# Designing a minibinder for a carboxymuconolactone decarboxylase-like protein

The target is a carboxymuconolactone decarboxylase-like domain-containing protein from Pseudomonadota.

Target sequence: MSRISPLSAPYPQDIQTAFDRIMGPGVPPLVLFSTLAKSERAWRKFMGGSLLDGSVLTLRQRELVINRVCARTGCEYEWGVHVLAFSKAAGLSREDIAETLRYPLNGTHWSADEAALLSTIDSLHDRATLSTAEFELAREHLNEEQILEVLMLAGFYRTVSYIANGLDLPLEKHAARFSAFNPG

Starting binder: ETLEEMRENLEAIVPAMFRFAYPDQIDDDTGEFNPEIQELYDASLELVEEIVEAVENGDDSMLSSR

A model of the two together, with the target as the first chain:
């Protein structure tokens, strides 16, 4: 049960317009959206801070970052909706998805560039920083613009994790579940 | 829950996540994304169809968590 009750219809006009655009007319909003909409300021900042429409990272790289952040924070809510919505399009196999949950990383599963990407997320999760060596390893595979994008995505999805976990948001029906993806 | 209701629930999440991710790439008249995003969206909808078909055949492994 959510610790903050989601906003109920009828909605303020700007919120209703946004929900209709995102969900389609007459479709109830995802719980994350209706919860954030309890504060118009929180909603506006959340919408304005989205990095999903960029091309600085490939879709696969973006989803690996997001999935790993949510795996490490235990945010099944956001991990689940991203796995369902984007994994096929991102070219993530079932094994890839399961391996985003494994800690420590399975070094024999990931290519060198993806291992560097995912280990960057682990360092940020554990220590909120990168050592010189960790930064240099990331730079072997990512340019400066891409590293900035990774850092910003990691921070944004940490914020999403705080909201979903901190407010105990109920999982979306039929979103992917951690238990369905057991790493080998 | 009926197969129709399951499809409706799955089709709430996938389209919403794409519209949230790519709001400036939707043709307001057709509701379709530009071609590059549309290909990605179509691939994700294919997964929804695979899930529904699997459940119709008695396999809910993609959905079950407990």
């Amino acid at each position: 049960m959510s610790r903050i009750s989601p906003l109920s219809a009828p909605y303020p006009q700007d919120i209703q317009t946004a929900f209709d655009r995102i969900m389609g007319p007459g479709v109830p909003p995802l719980v994350l959206f209706s919860t954030l909409a309890k504060s118009e300021r929180a909603w506006r900042k959340f919408m304005g801070g989205s990095l999903l429409d960029g091309s600085v990272l490939t879709l696969r790289q973006r989803e690996l970052v997001i999935n790993r952040v949510c795996a490490r924070t235990g945010c099944e809510y956001e991990w689940g909706v991203h796995v369902l919505a984007f994994s096929k399009a991102a070219g993530l196999s079932r094994e890839d998805i399961a391996e985003t949950l494994r800690y420590p990383l399975n070094g024999t599963h990931w290519s060198a560039d993806e291992a560097a990407l995912l280990s960057t997320i682990d360092s940020l999760h554990d220590r909120a920083t990168l050592s010189t060596a960790e930064f240099e390893l990331a730079r072997e595979h990512l340019n400066e613009e891409q590293i900035l994008e990774v850092l910003m995505l990691a921070g944004f999805y940490r914020t999403v994790s705080y909201i979903a976990n901190g407010l105990d948001l109920p999982l979306e029906k039929h979103a992917a579940r951690f238990s369905a993806f057991n790493p080998g | 829950e009926t197969l129709e209701e399951m499809r409706e629930n799955l089709e709430a999440i996938v389209p919403a996540m794409f519209r949230f991710a790519y709001p400036d790439q939707i043709d307001d008249d057709t509701g379709e994304f530009n071609p590059e995003i549309q290909e990605l969206y179509d691939a994700s909808l294919e997964l929804v169809e695979e899930i529904v078909e699997a459940v119709e055949n008695g396999d809910d492994s993609m959905l079950s968590s407990r």

All structures and binding outcomes here are computed, not measured.

## Candidate 1

If I had to sum up the binder changes F18->L + Q25->V, the prediction would be "far worse". Originally, F18 rests against target F86, while Q25 has no stable partner. The candidate cannot be placed reliably, so losing the aromatic pairing is only a suspected cause. The starting design remains the incumbent.

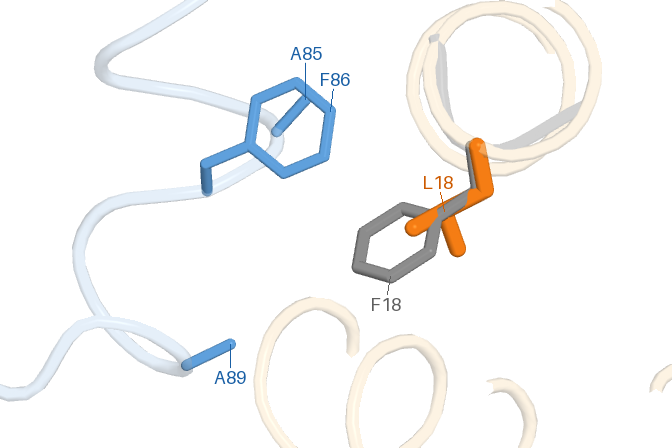
F18->L near target A85, F86 and A89, with the old side chain gray, the new one orange and target residues blue. These views use one predicted model apiece and draw its polar contacts as dashes; some don't hold up in repeat predictions, and the text doesn't count them.

## Candidate 2

A16->S + I51->A + L63->A is predicted to diminish affinity. Serine keeps alanine's contacts with target I22 and M23, but brings a hydroxyl to nonpolar neighbors. The new alanines give up faint contacts with target L84 and H174, and both salt bridges to target K88 disappear.

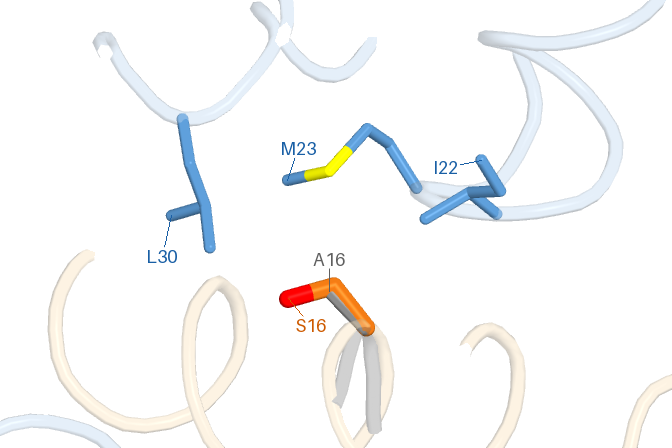
A16->S with target I22, M23 and L30.

## Candidate 3

Predicted binding after N9->S + A43->L: improved. Serine stays against target H174 and adds a hydrogen bond to the backbone of neighboring K173. In the binder's second helix, leucine reaches target K88 and A89, which alanine only grazed. Either gain could be responsible, and both changes enter the incumbent.

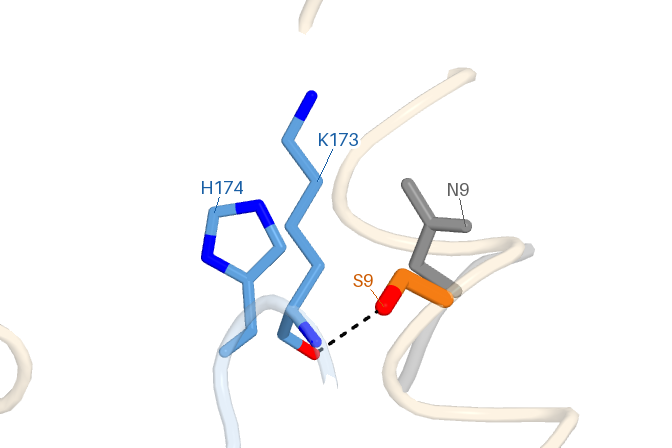
N9->S with target K173 and H174.

## Candidate 4

Built from the new incumbent, A16->L + A21->R + L47->H is modelled as a much weaker binder. Arginine faces the like charge of target R62 and loses alanine's contact with target L52 and backbone hydrogen bond to D53. Leucine trades target I22 for L30 and F33, while histidine stays against K88. Binder I13 and V14 also lose contacts, suggesting that the first helix sits less well.

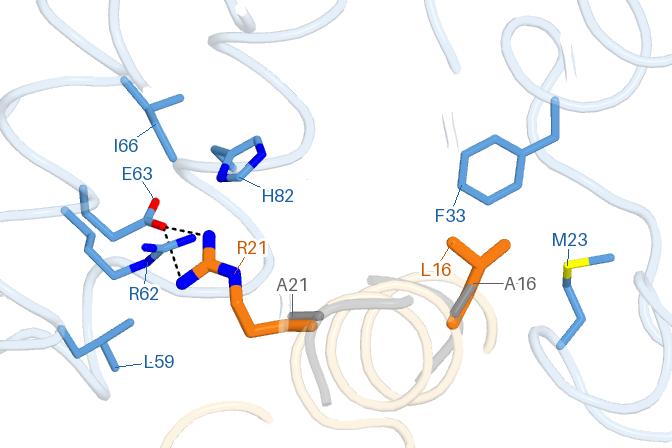
A16->L + A21->R with target M23, F33, L59, R62, E63, I66 and H82.

## Candidate 5

E1->R + S9->I + A21->D is computed to be unfavorable for binding. Aspartate forms a salt bridge with target R62 but also approaches the negative E63. Arginine abandons glutamate's links to target K173 and H174, and isoleucine cannot make serine's hydrogen bond. An attractive new charge pair does not guarantee a net gain.

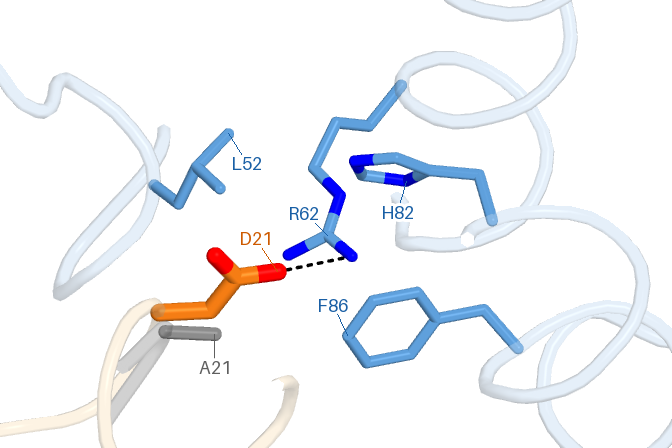
A21->D with target L52, R62, H82 and F86.

## Candidate 6

If M6->D + D28->Y is introduced, binding is expected to weaken. Aspartate keeps methionine's contact with target H174 and gains a salt bridge to K173, while tyrosine replaces a salt bridge to target R21 with simple packing. Binder E1 also loses target H174, and binder L10 loses target L84, which may tip the balance.

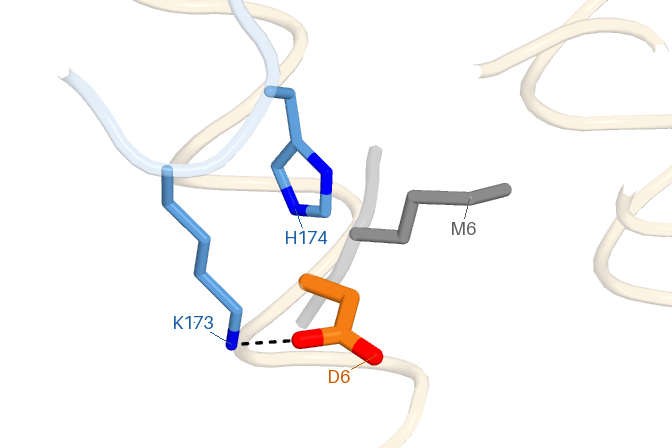
M6->D with target K173 and H174.

## Candidate 7

In a word, the prediction for A21->K + S65->Q is "worse". Like arginine, lysine brings positive charge near target R62 and forfeits the contacts with target L52 and D53. Glutamine, in the binder's tail, merely brushes target I97 and F181, making position 21 the likelier cause.

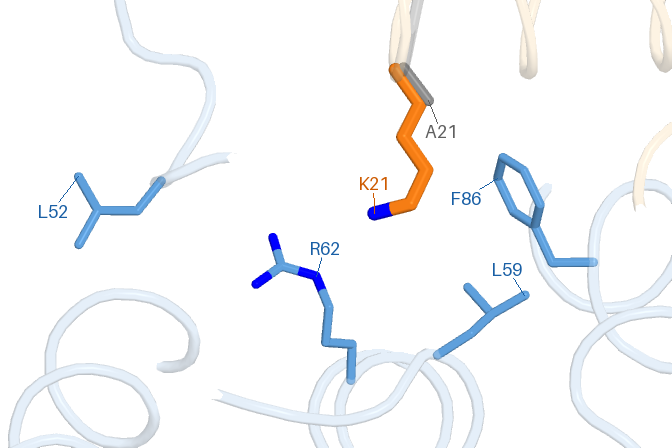
A21->K with target L52, L59, R62 and F86.

## Candidate 8

V14->M + F18->I + A21->V appears, in the model, to diminish affinity sharply. The original residues meet target L84, F86 and L52, but the candidate has no dependable binding arrangement. All three replacements are hydrophobic, so shape may matter here as much as polarity.

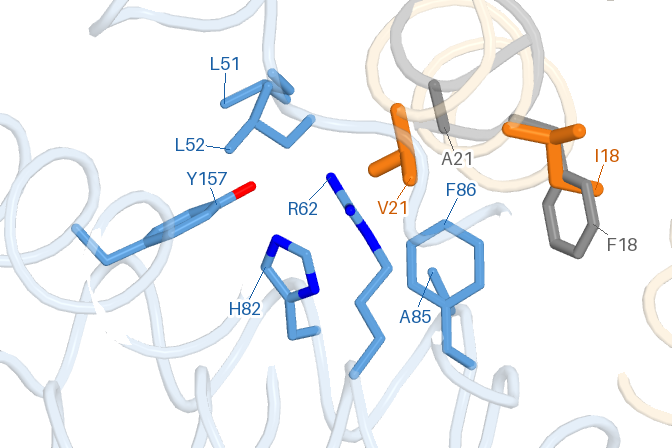
A21->V + F18->I with target L51, L52, R62, H82, A85, F86 and Y157.

## Candidate 9

Predicted binding after E1->Q + S9->H + L40->Y: essentially unchanged. Glutamine loses the salt bridge to target K173 but still hydrogen-bonds to H174. Histidine lies against both without serine's hydrogen bond, and tyrosine keeps leucine's partners, target L59 and A89. These positions look tolerant, but a tie leaves the incumbent in place.

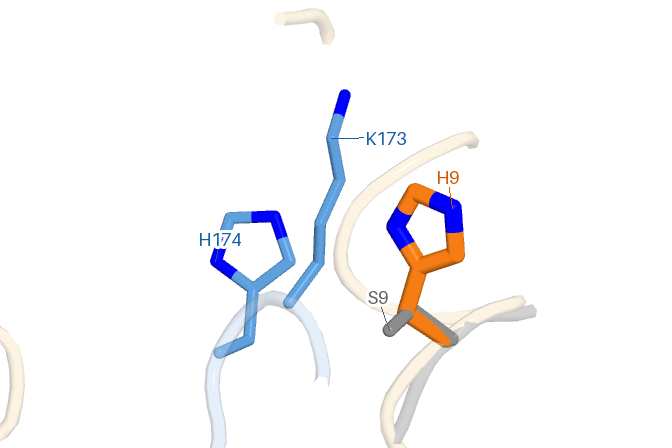
S9->H with target K173 and H174.

## Candidate 10

The R19->V + I26->S + E46->I variant is modelled as weaker than the incumbent. Valine touches target R21 and I22 but cannot make arginine's hydrogen bonds to the backbone of target I22 and M23. Isoleucine reduces a salt bridge with target K88 to packing, while position 26 still only skims target R21. The lost polar bonds plausibly explain the decline.

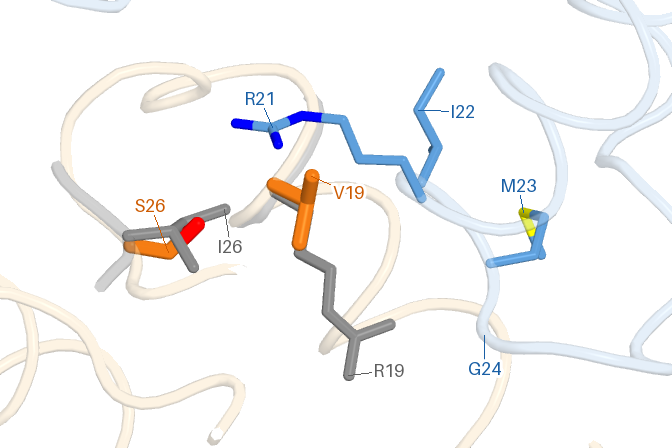
R19->V + I26->S with target R21, I22, M23 and G24.

## Candidate 11

E46->T + S65->Y is computed to be neutral for binding. Threonine substitutes a hydrogen bond for the salt bridge to target K88, suggesting that position 46 needs no charge. Tyrosine only brushes target A175 and R177, where serine had no steady partner.

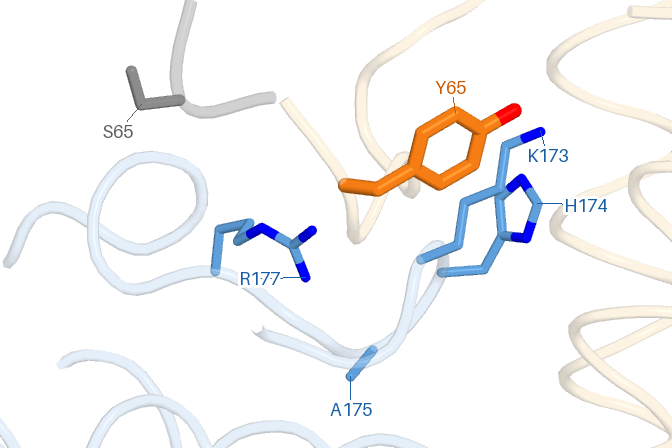
S65->Y with target K173, H174, A175 and R177, the old binder overlaid on the new pose.

## Candidate 12

With V14->F + F20->Y, binding is expected to weaken greatly. Both side chains gain neighbors: phenylalanine adds target A85 to L84, and tyrosine adds target S50 to F33, F46, M47 and L52. Yet binder I13 loses target V81, E172 and A175. The extra bulk may push the first helix out of position.

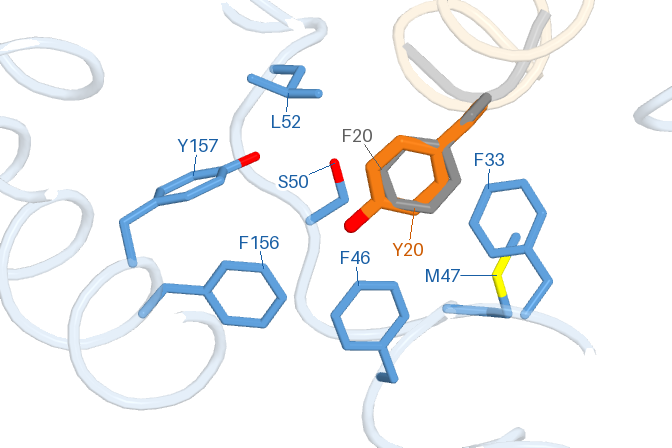
F20->Y with target F33, F46, M47, S50, L52, F156 and Y157.

## Candidate 13

If I had to sum up F20->Q + S61->A, the prediction would be "neutral". Glutamine retains target F33, F46 and L52 and exchanges M47 for I22, so even this hydrophobic pocket accepts a polar chain. Position 61 still grazes target R94. New contacts from the binder's tail to target L84, R94 and A176 may offset a cost in the pocket.

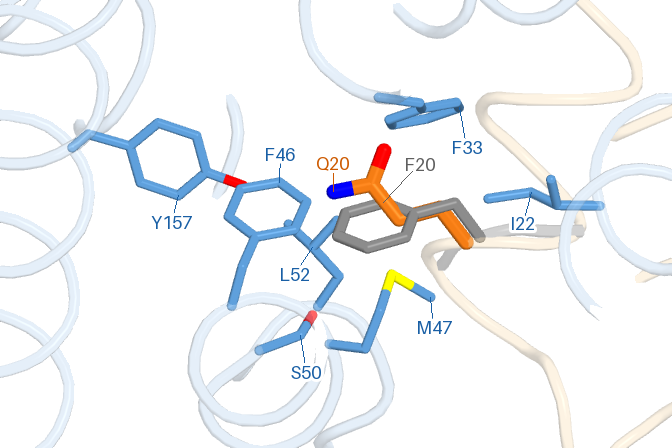
F20->Q with target I22, F33, F46, M47, S50, L52 and Y157.

## Candidate 14

M6->Y + V14->F is predicted to diminish affinity severely. Tyrosine stays against target H174, and phenylalanine again spans target L84 and A85. Once more, binder I13 loses target V81 and E172. This repetition points to crowding at position 14, although V14->F is never tested alone.

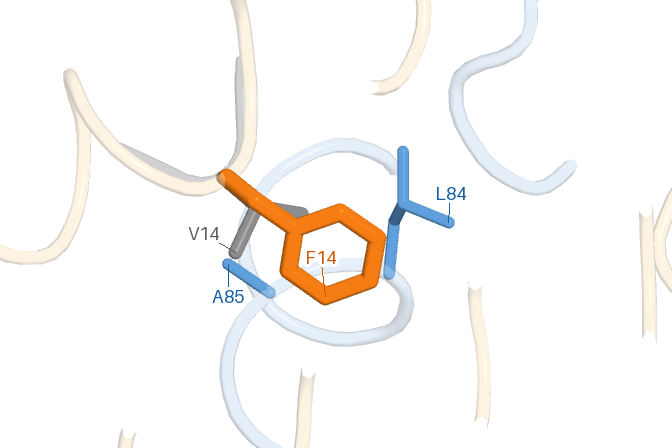
V14->F with target L84 and A85.

## Candidate 15

Predicted binding after A12->Y + F20->N + L43->D: reduced. Tyrosine reaches much further than alanine, hydrogen-bonding to the backbone of target P28, P29 and L30. However, asparagine keeps only target F33 in the pocket, perhaps because it is shorter than glutamine. Aspartate loses target A89 and scarcely reaches K88. The lost packing seems to outweigh the gains.

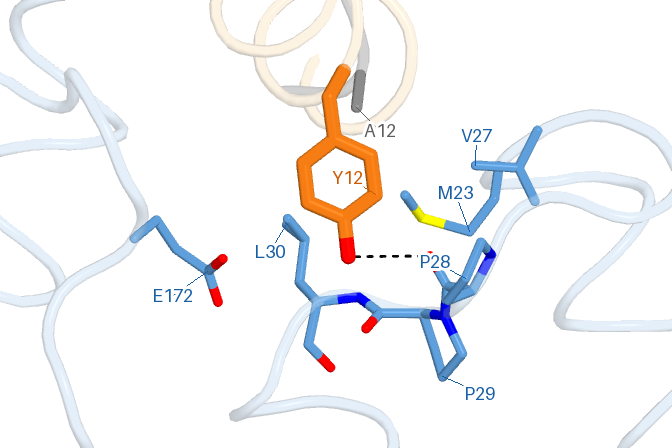
A12->Y with target M23, V27, P28, P29, L30 and E172.

## Candidate 16

The L47->D + E50->L + S61->G variant is modelled as neither stronger nor weaker than the incumbent. Aspartate stays against target K88, but the salt bridges from binder positions 46 and 50 both vanish. Glycine drops a faint contact with target R94. The bridges therefore look dispensable, and their loss is unlikely to explain candidate 2 by itself.

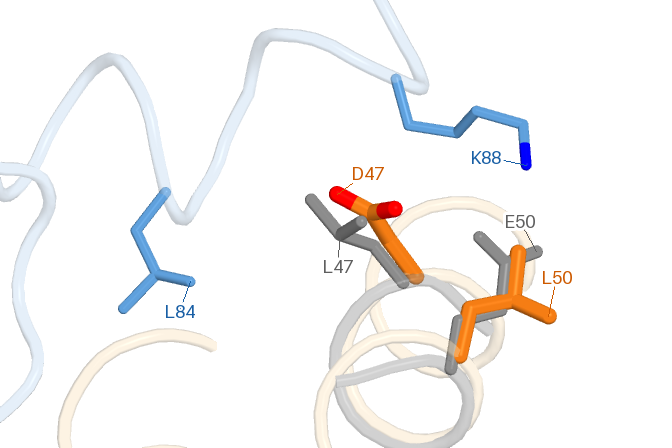
L47->D + E50->L with target L84 and K88.

## Candidate 17

M6->I + M62->F + L63->F is computed to be favorable for binding. Position 62, previously without a stable partner, now sets a ring against target L84, A176 and F181. Binder F63 firms up a faint contact with target H174, which I6 also touches. Anchoring the tail with aromatic rings is a plausible explanation, though no change is isolated. All three enter the incumbent.

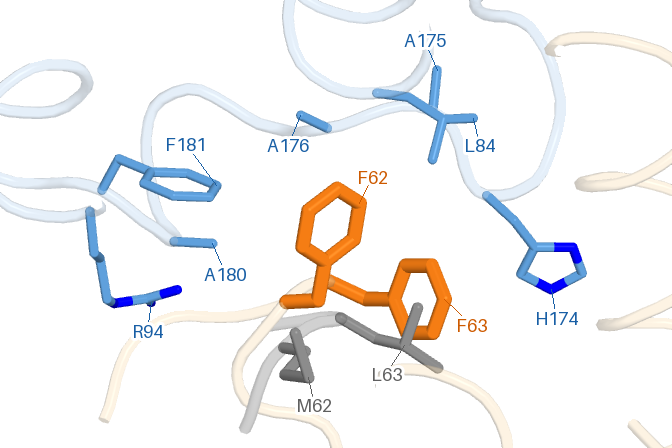
M62->F + L63->F with target L84, R94, H174, A175, A176, A180 and F181.

## Candidate 18

If D24->S + E39->K is introduced, binding is expected to stay about the same. Serine replaces a like-charge encounter with hydrogen bonds to target D53, while position 39 still has no steady partner. Small losses, including binder Y22's contact with target D53, may cancel the benefit. The incumbent stands.

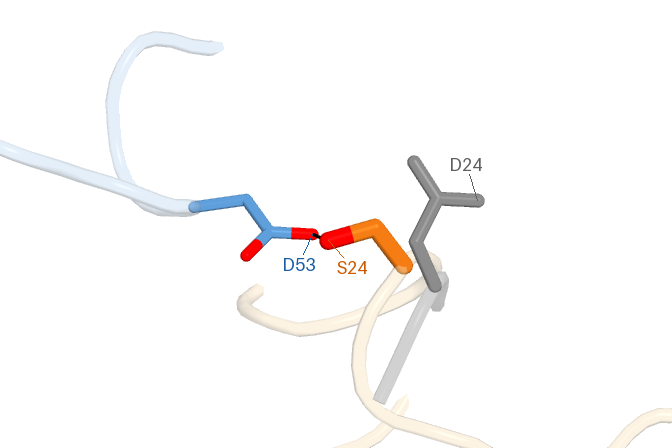
D24->S with target D53.

## What the predictions favor

The best design is candidate 17, which carries M6->I + N9->S + A43->L + M62->F + L63->F and is predicted to bind better than the start.

Final binder: ETLEEIRESLEAIVPAMFRFAYPDQIDDDTGEFNPEIQELYDLSLELVEEIVEAVENGDDSFFSSR

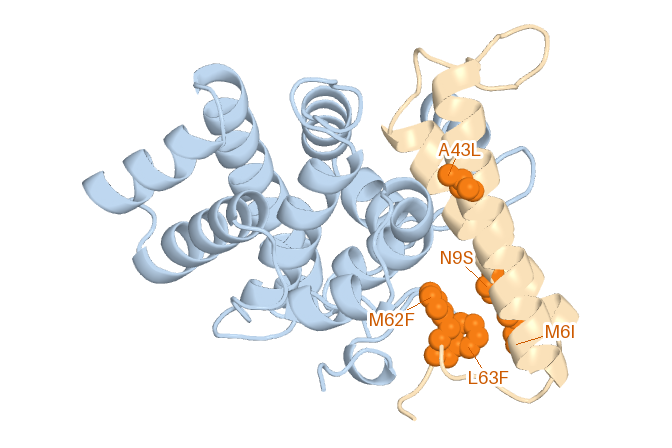
The final complex, with the target pale blue, the binder pale orange and side chains that differ from the start as orange spheres.

The predictions favor a closely fitted, largely hydrophobic first helix. Binder I13, V14, M17 and F18 cover target V81 and L84 through F86. Binder R19 bonds to the target backbone, and F20 occupies the pocket at target F33, F46, M47 and L52, where glutamine is also tolerated. Small alanines suit binder positions 16 and 21.

Around this core, the favored design has binder L43 against target K88 and A89, I6 and S9 beside target H174, and phenylalanines at 62 and 63 securing the tail. Salt bridges to target K88 and K173 appear negotiable.

With the caution that every candidate combines changes, the predictions argue against bulk at binder position 14, aliphatic replacements for F18, a short polar side chain at 20, and anything larger than alanine at 21, especially a positive charge facing target R62.